Editing an antibody Fv against a bacterial PIN domain nuclease

The target was a bacterial PIN domain nuclease: MRILLDTHTFLWFIGGNPKLGNYARQVIENTENERLLSVVSLWEMSIKASIGKLRLNLTFPEILSKHIEGNAMKLLHIKPVHLDIVRSLPFHHKDPFDRLIIVQGQSENVLILSRDKVFDTYDKVQRIWEL

The starting Fv, numbered sequentially along each chain, was: VH: EVQLVESGGGLVKPGGSLKLSCAASGFTDSPPAMSWVRQSPEKRLEWVATIFIILDEEYYPDSVKGRFTISRDNAKNTLYLQMSSLRSDDTAIYYCTRSVRRGGIFSYWGQGTILTVSS VL: DIVVTQSPKFMSTSAGDRVSITCKARQDSDRDVNWYQQKPGQSPKLLIYRTSTRYTGVPDRFTGSGSGTDFTLTISSVQSEDVADYFCQQSSDEQITFGAGTKLELK

Co-folded model of the target and the binder:
């Protein structure tokens, strides 16, 4: 499977947080799956850290080497086509980070691993979280 | 040899404050999380605080939320529990714990420090 | 408000017997249970994590099983050093809950 993690899913995985259930953890740990993280998630983490809403004890180079490369995850960049699609995306979410992640899921035709059931309201997006 | 050593327990009157410490030694890696777990005189185990190391997030049950604060000092490998507005039902042995794989799995336990809250 | 129900509260058995301790956790099919042993005068020690995985140094006579809401710790042949209190524990959504414990004694 090709799986795009949302930001919280990635943070719960690298932090060992039990909010990440067993199914979701097994999906991420299964090396036969292609696990993707959006650069949008890294940007969201940086913004939240800068405004005091996330205390992050690793540098971004350390996250890249230890947790992204170390887990054989692929970093998904923003393409101009993603930006064009988000212009017309329905506002089921207001969070611009989530909106871009959804569009990347649509455009790249990947499953999104997320606890957020609002993702189910978008066309051409498949969300998984639990059995 | 890995060790967790708690200190700072004692006798405190209701409404008082106390700070517990836990010195960690012999560990070669950072844990995903560290926690405080207490055991009542009736031997009931109750989780009271967790701090996640990478994200530096703190979690508490409703029974202590707003009264207890978990914190740590990375340079000293020391975990703290600041307690205030203490009640008689806070009387317990307080254990420092360390996770290995995931938060919520208490892999290592210290010997505990005793808090007594009594008039 | 997670409730974890552990039974029995007390068990008296003979050396060599097979014993089982049960733990009924909240209805959450995507959750595991951990088991701890506390010998008299000692701190708790991790026995079993993620329902069925023995922690380092735990003898083979200790096995964990279960799924859904029903979980079991089995001791296949009780030894004298197994006299202890046993606790199950579950984590979910920032909540961590222990069972009330089971005291195992030898006759």
């Amino acid at each position: 499977m090709r799986i795009l993690l949302d930001t919280h899913t990635f943070l719960w995985f690298i932090g060992g947080n039990p909010k990440l259930g067993n199914y979701a953890r097994q999906v991420i740990e299964n090396t036969e799956n292609e696990r993707l993280l959006s650069v949008v998630s890294l940007w969201e983490m940086s913004i939240k850290a800068s405004i005091g809403k996330l205390r992050l004890n690793l540098t971004f180079p350390e996250i890249l080497s230890k947790h992204i490369e170390g887990n054989a995850m692929k970093l998904l960049h923003i393409k101009p086509v993603h930006l064009d699609i988000v212009r017309s995306l329905p506002f089921h979410h207001k969070d611009p980070f989530d909106r871009l992640i959804i569009v990347q899921g649509q455009s790249e035709n990947v499953l999104i691993l997320s606890r957020d059931k609002v993702f189910d309201t978008y066309d051409k997006v498949q969300r998984i979280w639990e059995l | 040899e890995v060790q967790l050593v708690e200190s700072g327990g004692g006798l405190v009157k209701p409404g008082g404050s106390l700070k517990l410490s836990c010195a960690a030694s012999g560990f070669t890696d950072s844990p995903p999380a560290m926690s405080w777990v207490r055991q009542s005189p009736e031997k009931r185990l109750e989780w009271v605080a967790t701090i996640f190391i990478i994200l530096d997030e703190e979690y508490y049950p409703d029974s202590v939320k707003g009264r207890f604060t978990i914190s740590r000092d990375n340079a000293k490998n020391t975990l703290y529990l600041q307690m205030s507005s203490l009640r008689s039902d806070d009387t317990a042995i307080y254990y420092c714990t360390r996770s290995v794989r995931r938060g919520g799995i208490f892999s290592y336990w210290g010997q505990g420090t005793i808090l007594t809250v009594s008039s | 408000d997670i409730v974890v129900t552990q039974s029995p509260k007390f068990m008296s058995t003979s050396a060599g017997d097979r014993v089982s301790i049960t733990c009924k956790a909240r209805q959450d099919s995507d959750r595991d249970v951990n088991w701890y042993q506390q010998k008299p005068g000692q701190s708790p020690k991790l026995l079993i994590y993620r329902t069925s995985t023995r922690y380092t140094g735990v003898p083979d006579r200790f096995t964990g099983s279960g799924s859904g809401t029903d979980f079991t710790l089995t001791i296949s042949s009780v030894q004298s050093e197994d006299v202890a209190d046993y606790f199950c524990q579950q984590s979910s959504d920032e909540q961590i809950t222990f069972g009330a414990g089971t005291k195992l004694e030898l006759k």

All structures and outcomes here were computed, and none was checked by experiment.

The first design, heavy L55F with light R31Y/S91R, was inferior to the start by the score. Heavy L55 had rested against target L11, light R31 had grazed target G21 and N22, and light S91 had made no lasting contact. The variant could not be placed reliably on the target, so its contacts offered no explanation.

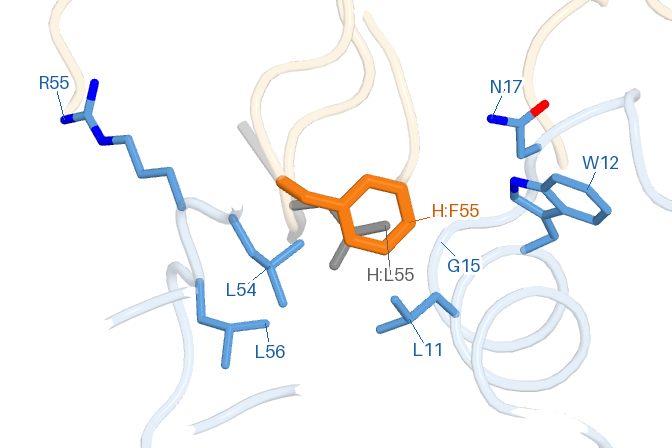
Heavy L55F near target L11, G15 and L54, with the old side chain gray, the new one orange and target residues blue. Throughout, dashed lines are the polar contacts of just the one model drawn; only those that persist from model to model count as bonds in the text.

Light R31K left the score about level and was not kept. Lysine preserved the positive charge and, like arginine, only brushed target N22.

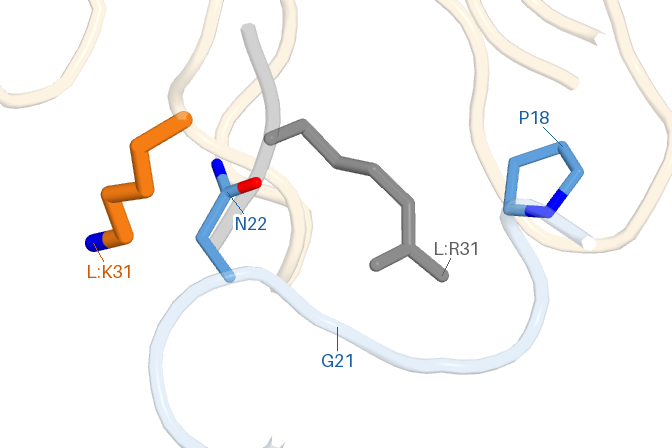
Light R31K beside target P18, G21 and N22.

Heavy I53A with light D30Q was predicted to destabilize the complex. The backbone of heavy I53 had hydrogen-bonded to target N57, and light D30 to the backbone of target N22 and Y23. A short carboxylate suits the exposed amides at the start of a helix, and the longer, neutral glutamine may have served less well, although the variant's placement was too uncertain to tell.

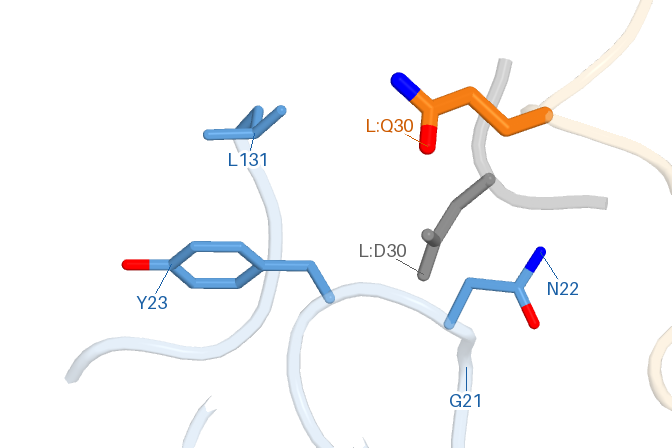
Light D30Q near target G21, N22 and Y23.

Heavy L55T/R101Y with light R31K was far superior by the score and became the best design so far. The smaller, polar heavy T55 gave up target L11 and lay lightly against target L54, R55 and N57. Heavy D56 gained a hydrogen bond to target N57, while its backbone bond to target R55 and the salt bridge from heavy E58 were lost. Heavy position 101 made no sustained contact before or after. Because light R31K alone had been neutral, the gain probably came from one or both heavy edits.

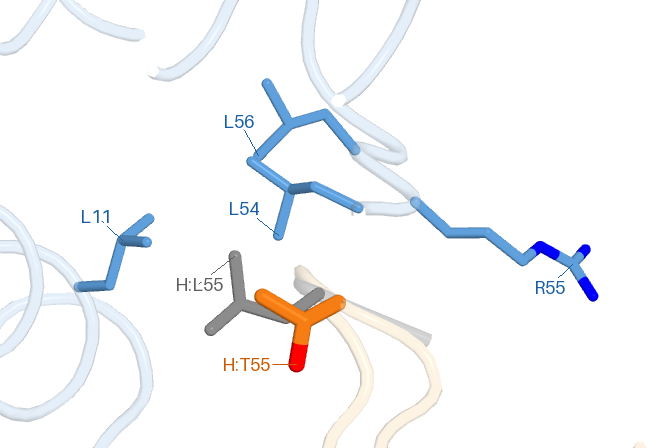
Heavy L55T near target L11, L54, R55 and L56.

Heavy G103T with light D30S/D93Y was predicted to destabilize the complex greatly, and no dependable binding geometry emerged. Heavy G103 had formed a backbone hydrogen bond with target G16, a close approach that a branched side chain might obstruct. The edits also removed the carboxylates of light D30, at the target's helix start, and light D93, which had skimmed target P18.

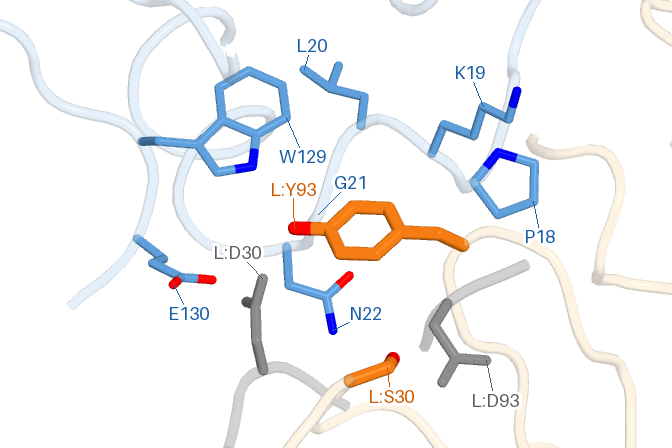
Light D30S/D93Y, laid onto the earlier design's pose, near target P18, K19, G21 and N22.

Heavy P32S with light D32K proved far inferior by the score. Serine, like proline, only grazed target G15 and G16. Light D32, however, had hydrogen-bonded to target N22 and formed a salt bridge with target R25, whereas lysine merely leaned on N22. Reversing the charge near an arginine was the likelier cause.

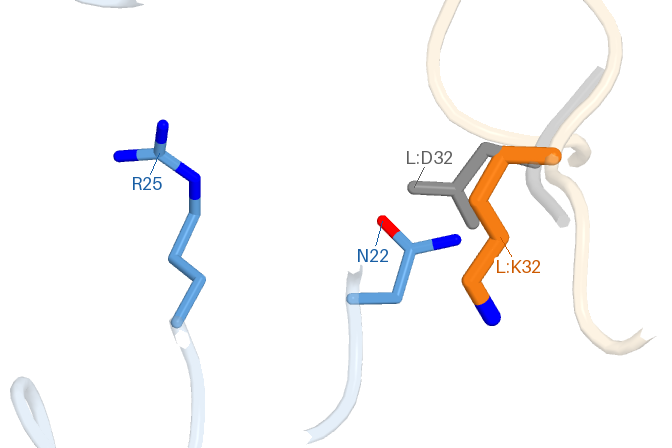
Light D32K beside target N22 and R25.

Heavy R102P with light K31Y was inferior to the best design so far by the score. Heavy R102 had lain against target G16 and R25 and hydrogen-bonded to target N22 and the L20 backbone. Proline, short and unable to donate hydrogen bonds, kept only the G16 contact. Light Y31 settled against target G21 and light D30 gained contacts, apparently without making up the loss.

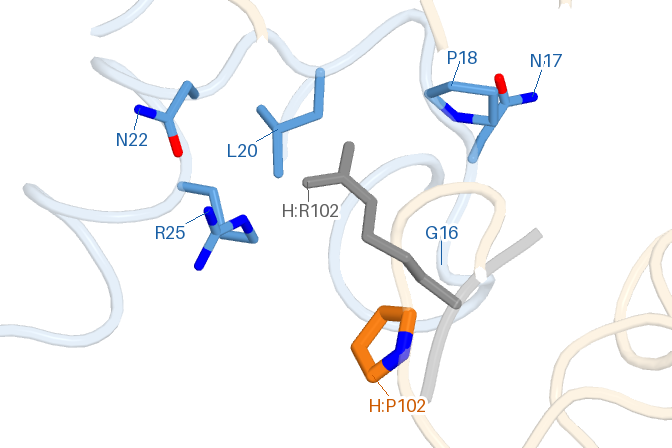
Heavy R102P near target G16, L20, N22 and R25.

Heavy F52W/I54L was predicted to destabilize the complex. Tryptophan covered target N17 and P18 as phenylalanine had. Leucine retained the contacts with target I14, N57 and L58 and added target G15 and L56. Elsewhere, light E94 lost its salt bridge to target K19, so the added contacts may have come with an unfavorable shift in the fit.

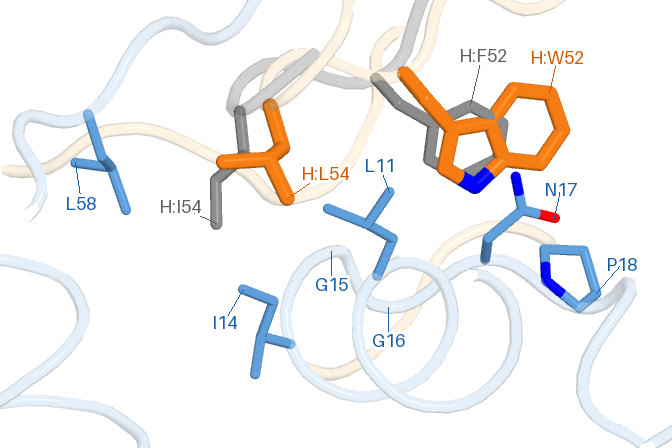
Heavy F52W/I54L near target I14, N17, P18 and L58.

With heavy M34E, the design was far inferior by the score. Neither residue held a contact with the target, although heavy R102 shifted from target L20 toward F13. This position usually points into the antibody core, where an unpaired charge could disturb the support for the binding loops.

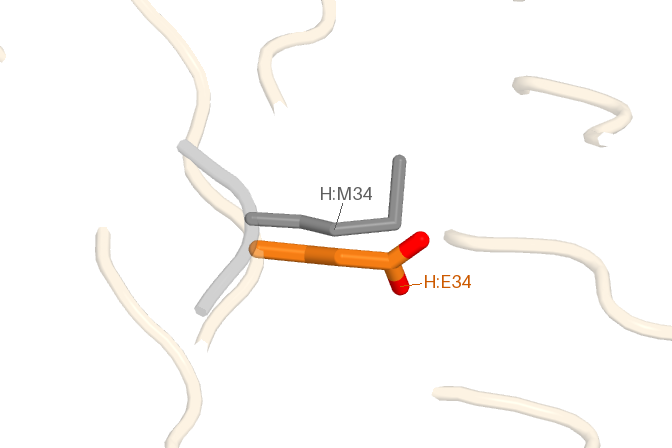
Heavy M34E, with no target residue close enough to be drawn.

Heavy P32Y with light E94Y was predicted to stabilize the complex and was carried forward. Where proline had scarcely reached, heavy Y32 lay against target I14, G15 and G16. Glycines leave the backbone exposed, offering a surface that a flat ring can cover. Light Y94 stayed against target K19 without the former salt bridge. The new heavy-chain packing was a plausible source of the gain, but neither edit was tried alone.

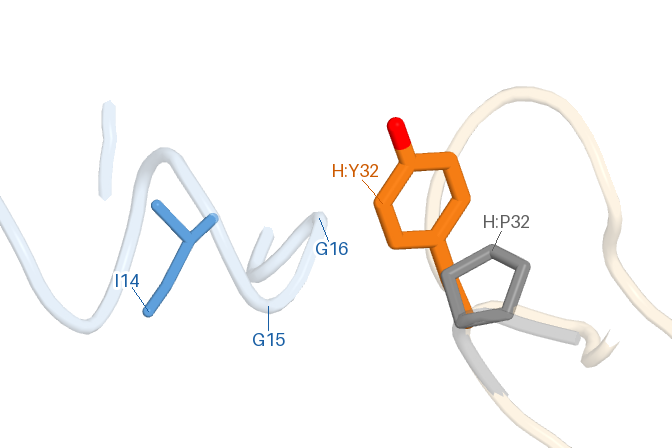
Heavy P32Y beside target I14, G15 and G16.

Heavy E58T made no appreciable difference to the score and was set aside. The glutamate had already lost its salt bridge to target R55, and threonine made no lasting contact either. A new hydrogen bond from heavy Y59 to target N17 brought no evident benefit.

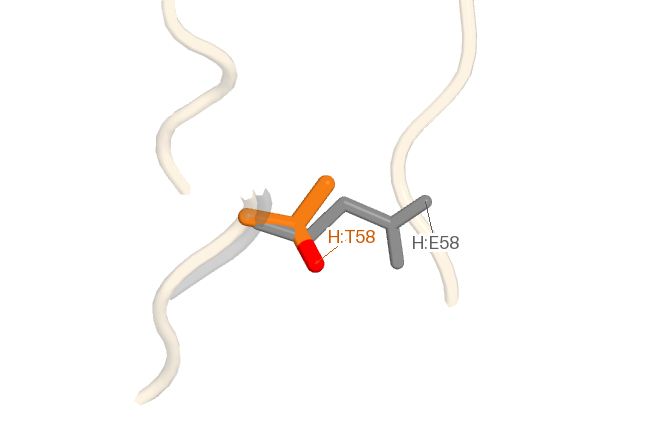
Heavy E58T, with no target residue within drawing range.

Heavy Y32L/R102P was inferior by the score. Leucine only brushed the stretch from target I14 to G16 that tyrosine had covered. Proline touched target G16 but lacked the arginine's contact with target P18 and hydrogen bond to target N22. Either loss could have accounted for the result.

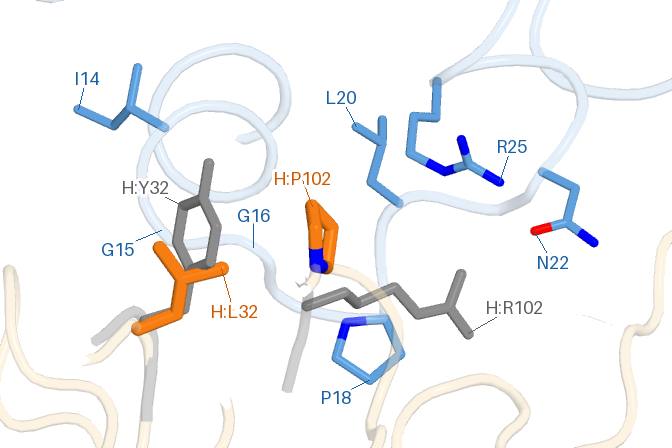
Heavy Y32L/R102P near target I14, G15, G16, P18 and N22.

Heavy F106L was predicted to stabilize the complex and joined the best design so far. Neither side chain engaged the target, so the effect was presumably indirect, perhaps through the shape of CDR-H3. Heavy R102 gained packing against target F13 and R25 and a hydrogen bond to the F13 backbone, while heavy Y59 left target K19. Similar F13 contacts had accompanied heavy M34E, however, so they did not by themselves explain the gain.

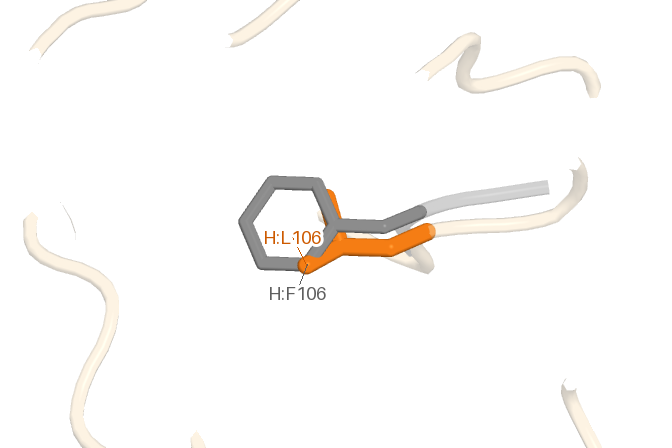
Heavy F106L, with no target residue near enough to appear.

Heavy R102N with light D30N was predicted to destabilize the complex. Heavy N102 reached only target G16, giving up target F13, R25 and a salt bridge with target E29. Light N30 no longer sat as a like charge near target E130, but it lost the hydrogen bonds to the target N22 and Y23 backbone. Even this similarly sized amide did not reproduce the aspartate's role.

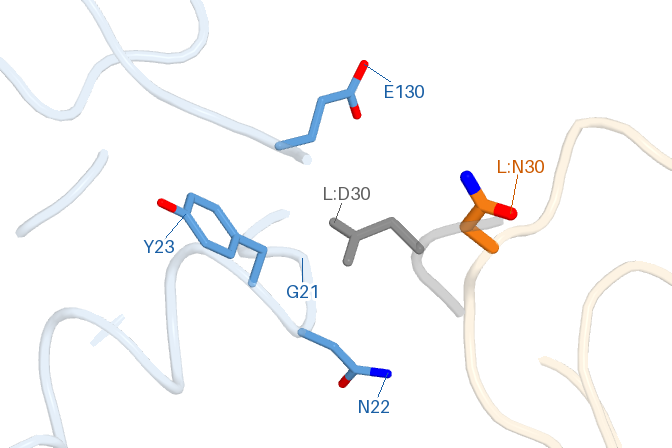
Light D30N near target G21, N22, Y23 and E130.

Light K31R/I96V was superior by the score and was adopted. Lysine had hydrogen-bonded to the backbone of target P18. The restored arginine, with its broader array of donors, bonded to the backbone of both target P18 and K19 and rested on target G21. Light position 96 stayed clear of the target. Arginine and lysine had been equivalent in the starting design, so any advantage of arginine probably depended on the other edits.

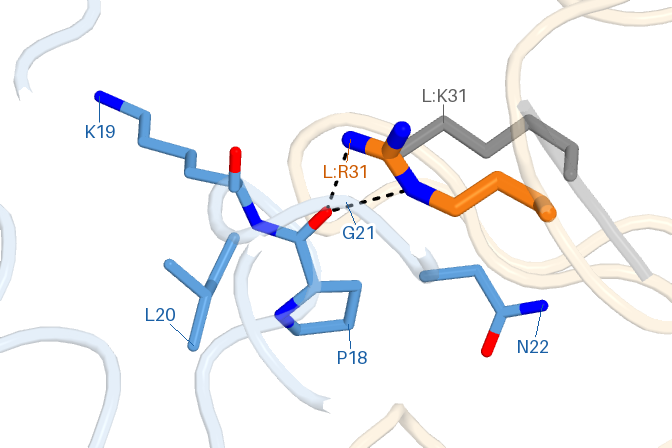
Light K31R beside target P18, K19 and G21.

Heavy T55Y with light D93L was inferior by the score. Tyrosine filled the space by target L11, G15, L54 and L56 and hydrogen-bonded to the L11 backbone. Meanwhile, heavy D56 lost its salt bridge to target R55, though it gained backbone bonds there and heavy E58 formed a bridge instead. Light L93 still touched target K19 but lacked the aspartate's salt bridge to target R115 and backbone bond with target P18. These losses may have outweighed the extra packing.

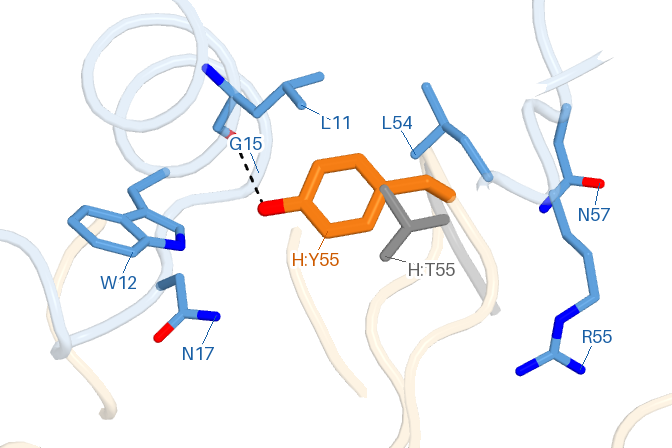
Heavy T55Y near target L11, G15, L54 and R55.

The best design overall carried heavy P32Y/L55T/R101Y/F106L and light E94Y/I96V, with light R31 restored. It was far superior to the start by the score, and its interface was modelled with confidence.

Its sequence was: VH: EVQLVESGGGLVKPGGSLKLSCAASGFTDSPYAMSWVRQSPEKRLEWVATIFIITDEEYYPDSVKGRFTISRDNAKNTLYLQMSSLRSDDTAIYYCTRSVYRGGILSYWGQGTILTVSS VL: DIVVTQSPKFMSTSAGDRVSITCKARQDSDRDVNWYQQKPGQSPKLLIYRTSTRYTGVPDRFTGSGSGTDFTLTISSVQSEDVADYFCQQSSDYQVTFGAGTKLELK

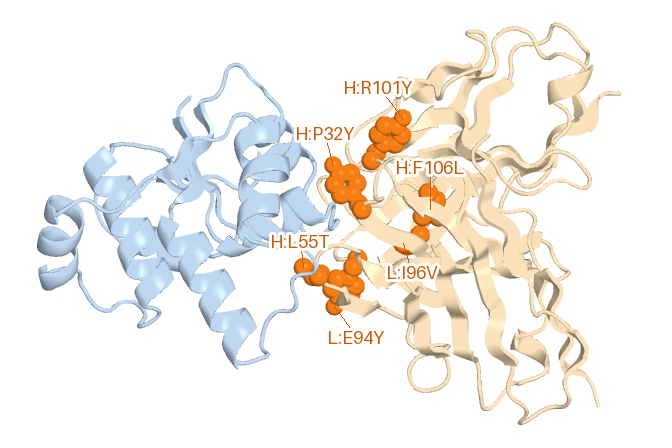
The final complex, with the target pale blue, the binder pale orange and side chains that differ from the start as orange spheres.

The predictions favored a binder that gripped the exposed backbone from target F13 to Y23. This called for an aromatic ring at heavy 32 over target I14 to G16, glycine at heavy 103 against target G16, and long hydrogen-bond donors, preferably arginine, at heavy 102 and light 31. Aspartates suited light 30 at the helix start, light 32 by target R25 and light 93 by target R115. Heavy F52 covered target P18, while heavy I53, I54 and D56 held the target loop from R55 to L58, with a small threonine at heavy 55.

The predictions disfavored a charge at heavy 34 and, on the weaker evidence of combined edits, aromatic bulk at heavy 55, a shorter side chain at heavy 102, and replacing the light-chain aspartates, especially with a positive charge facing target R25.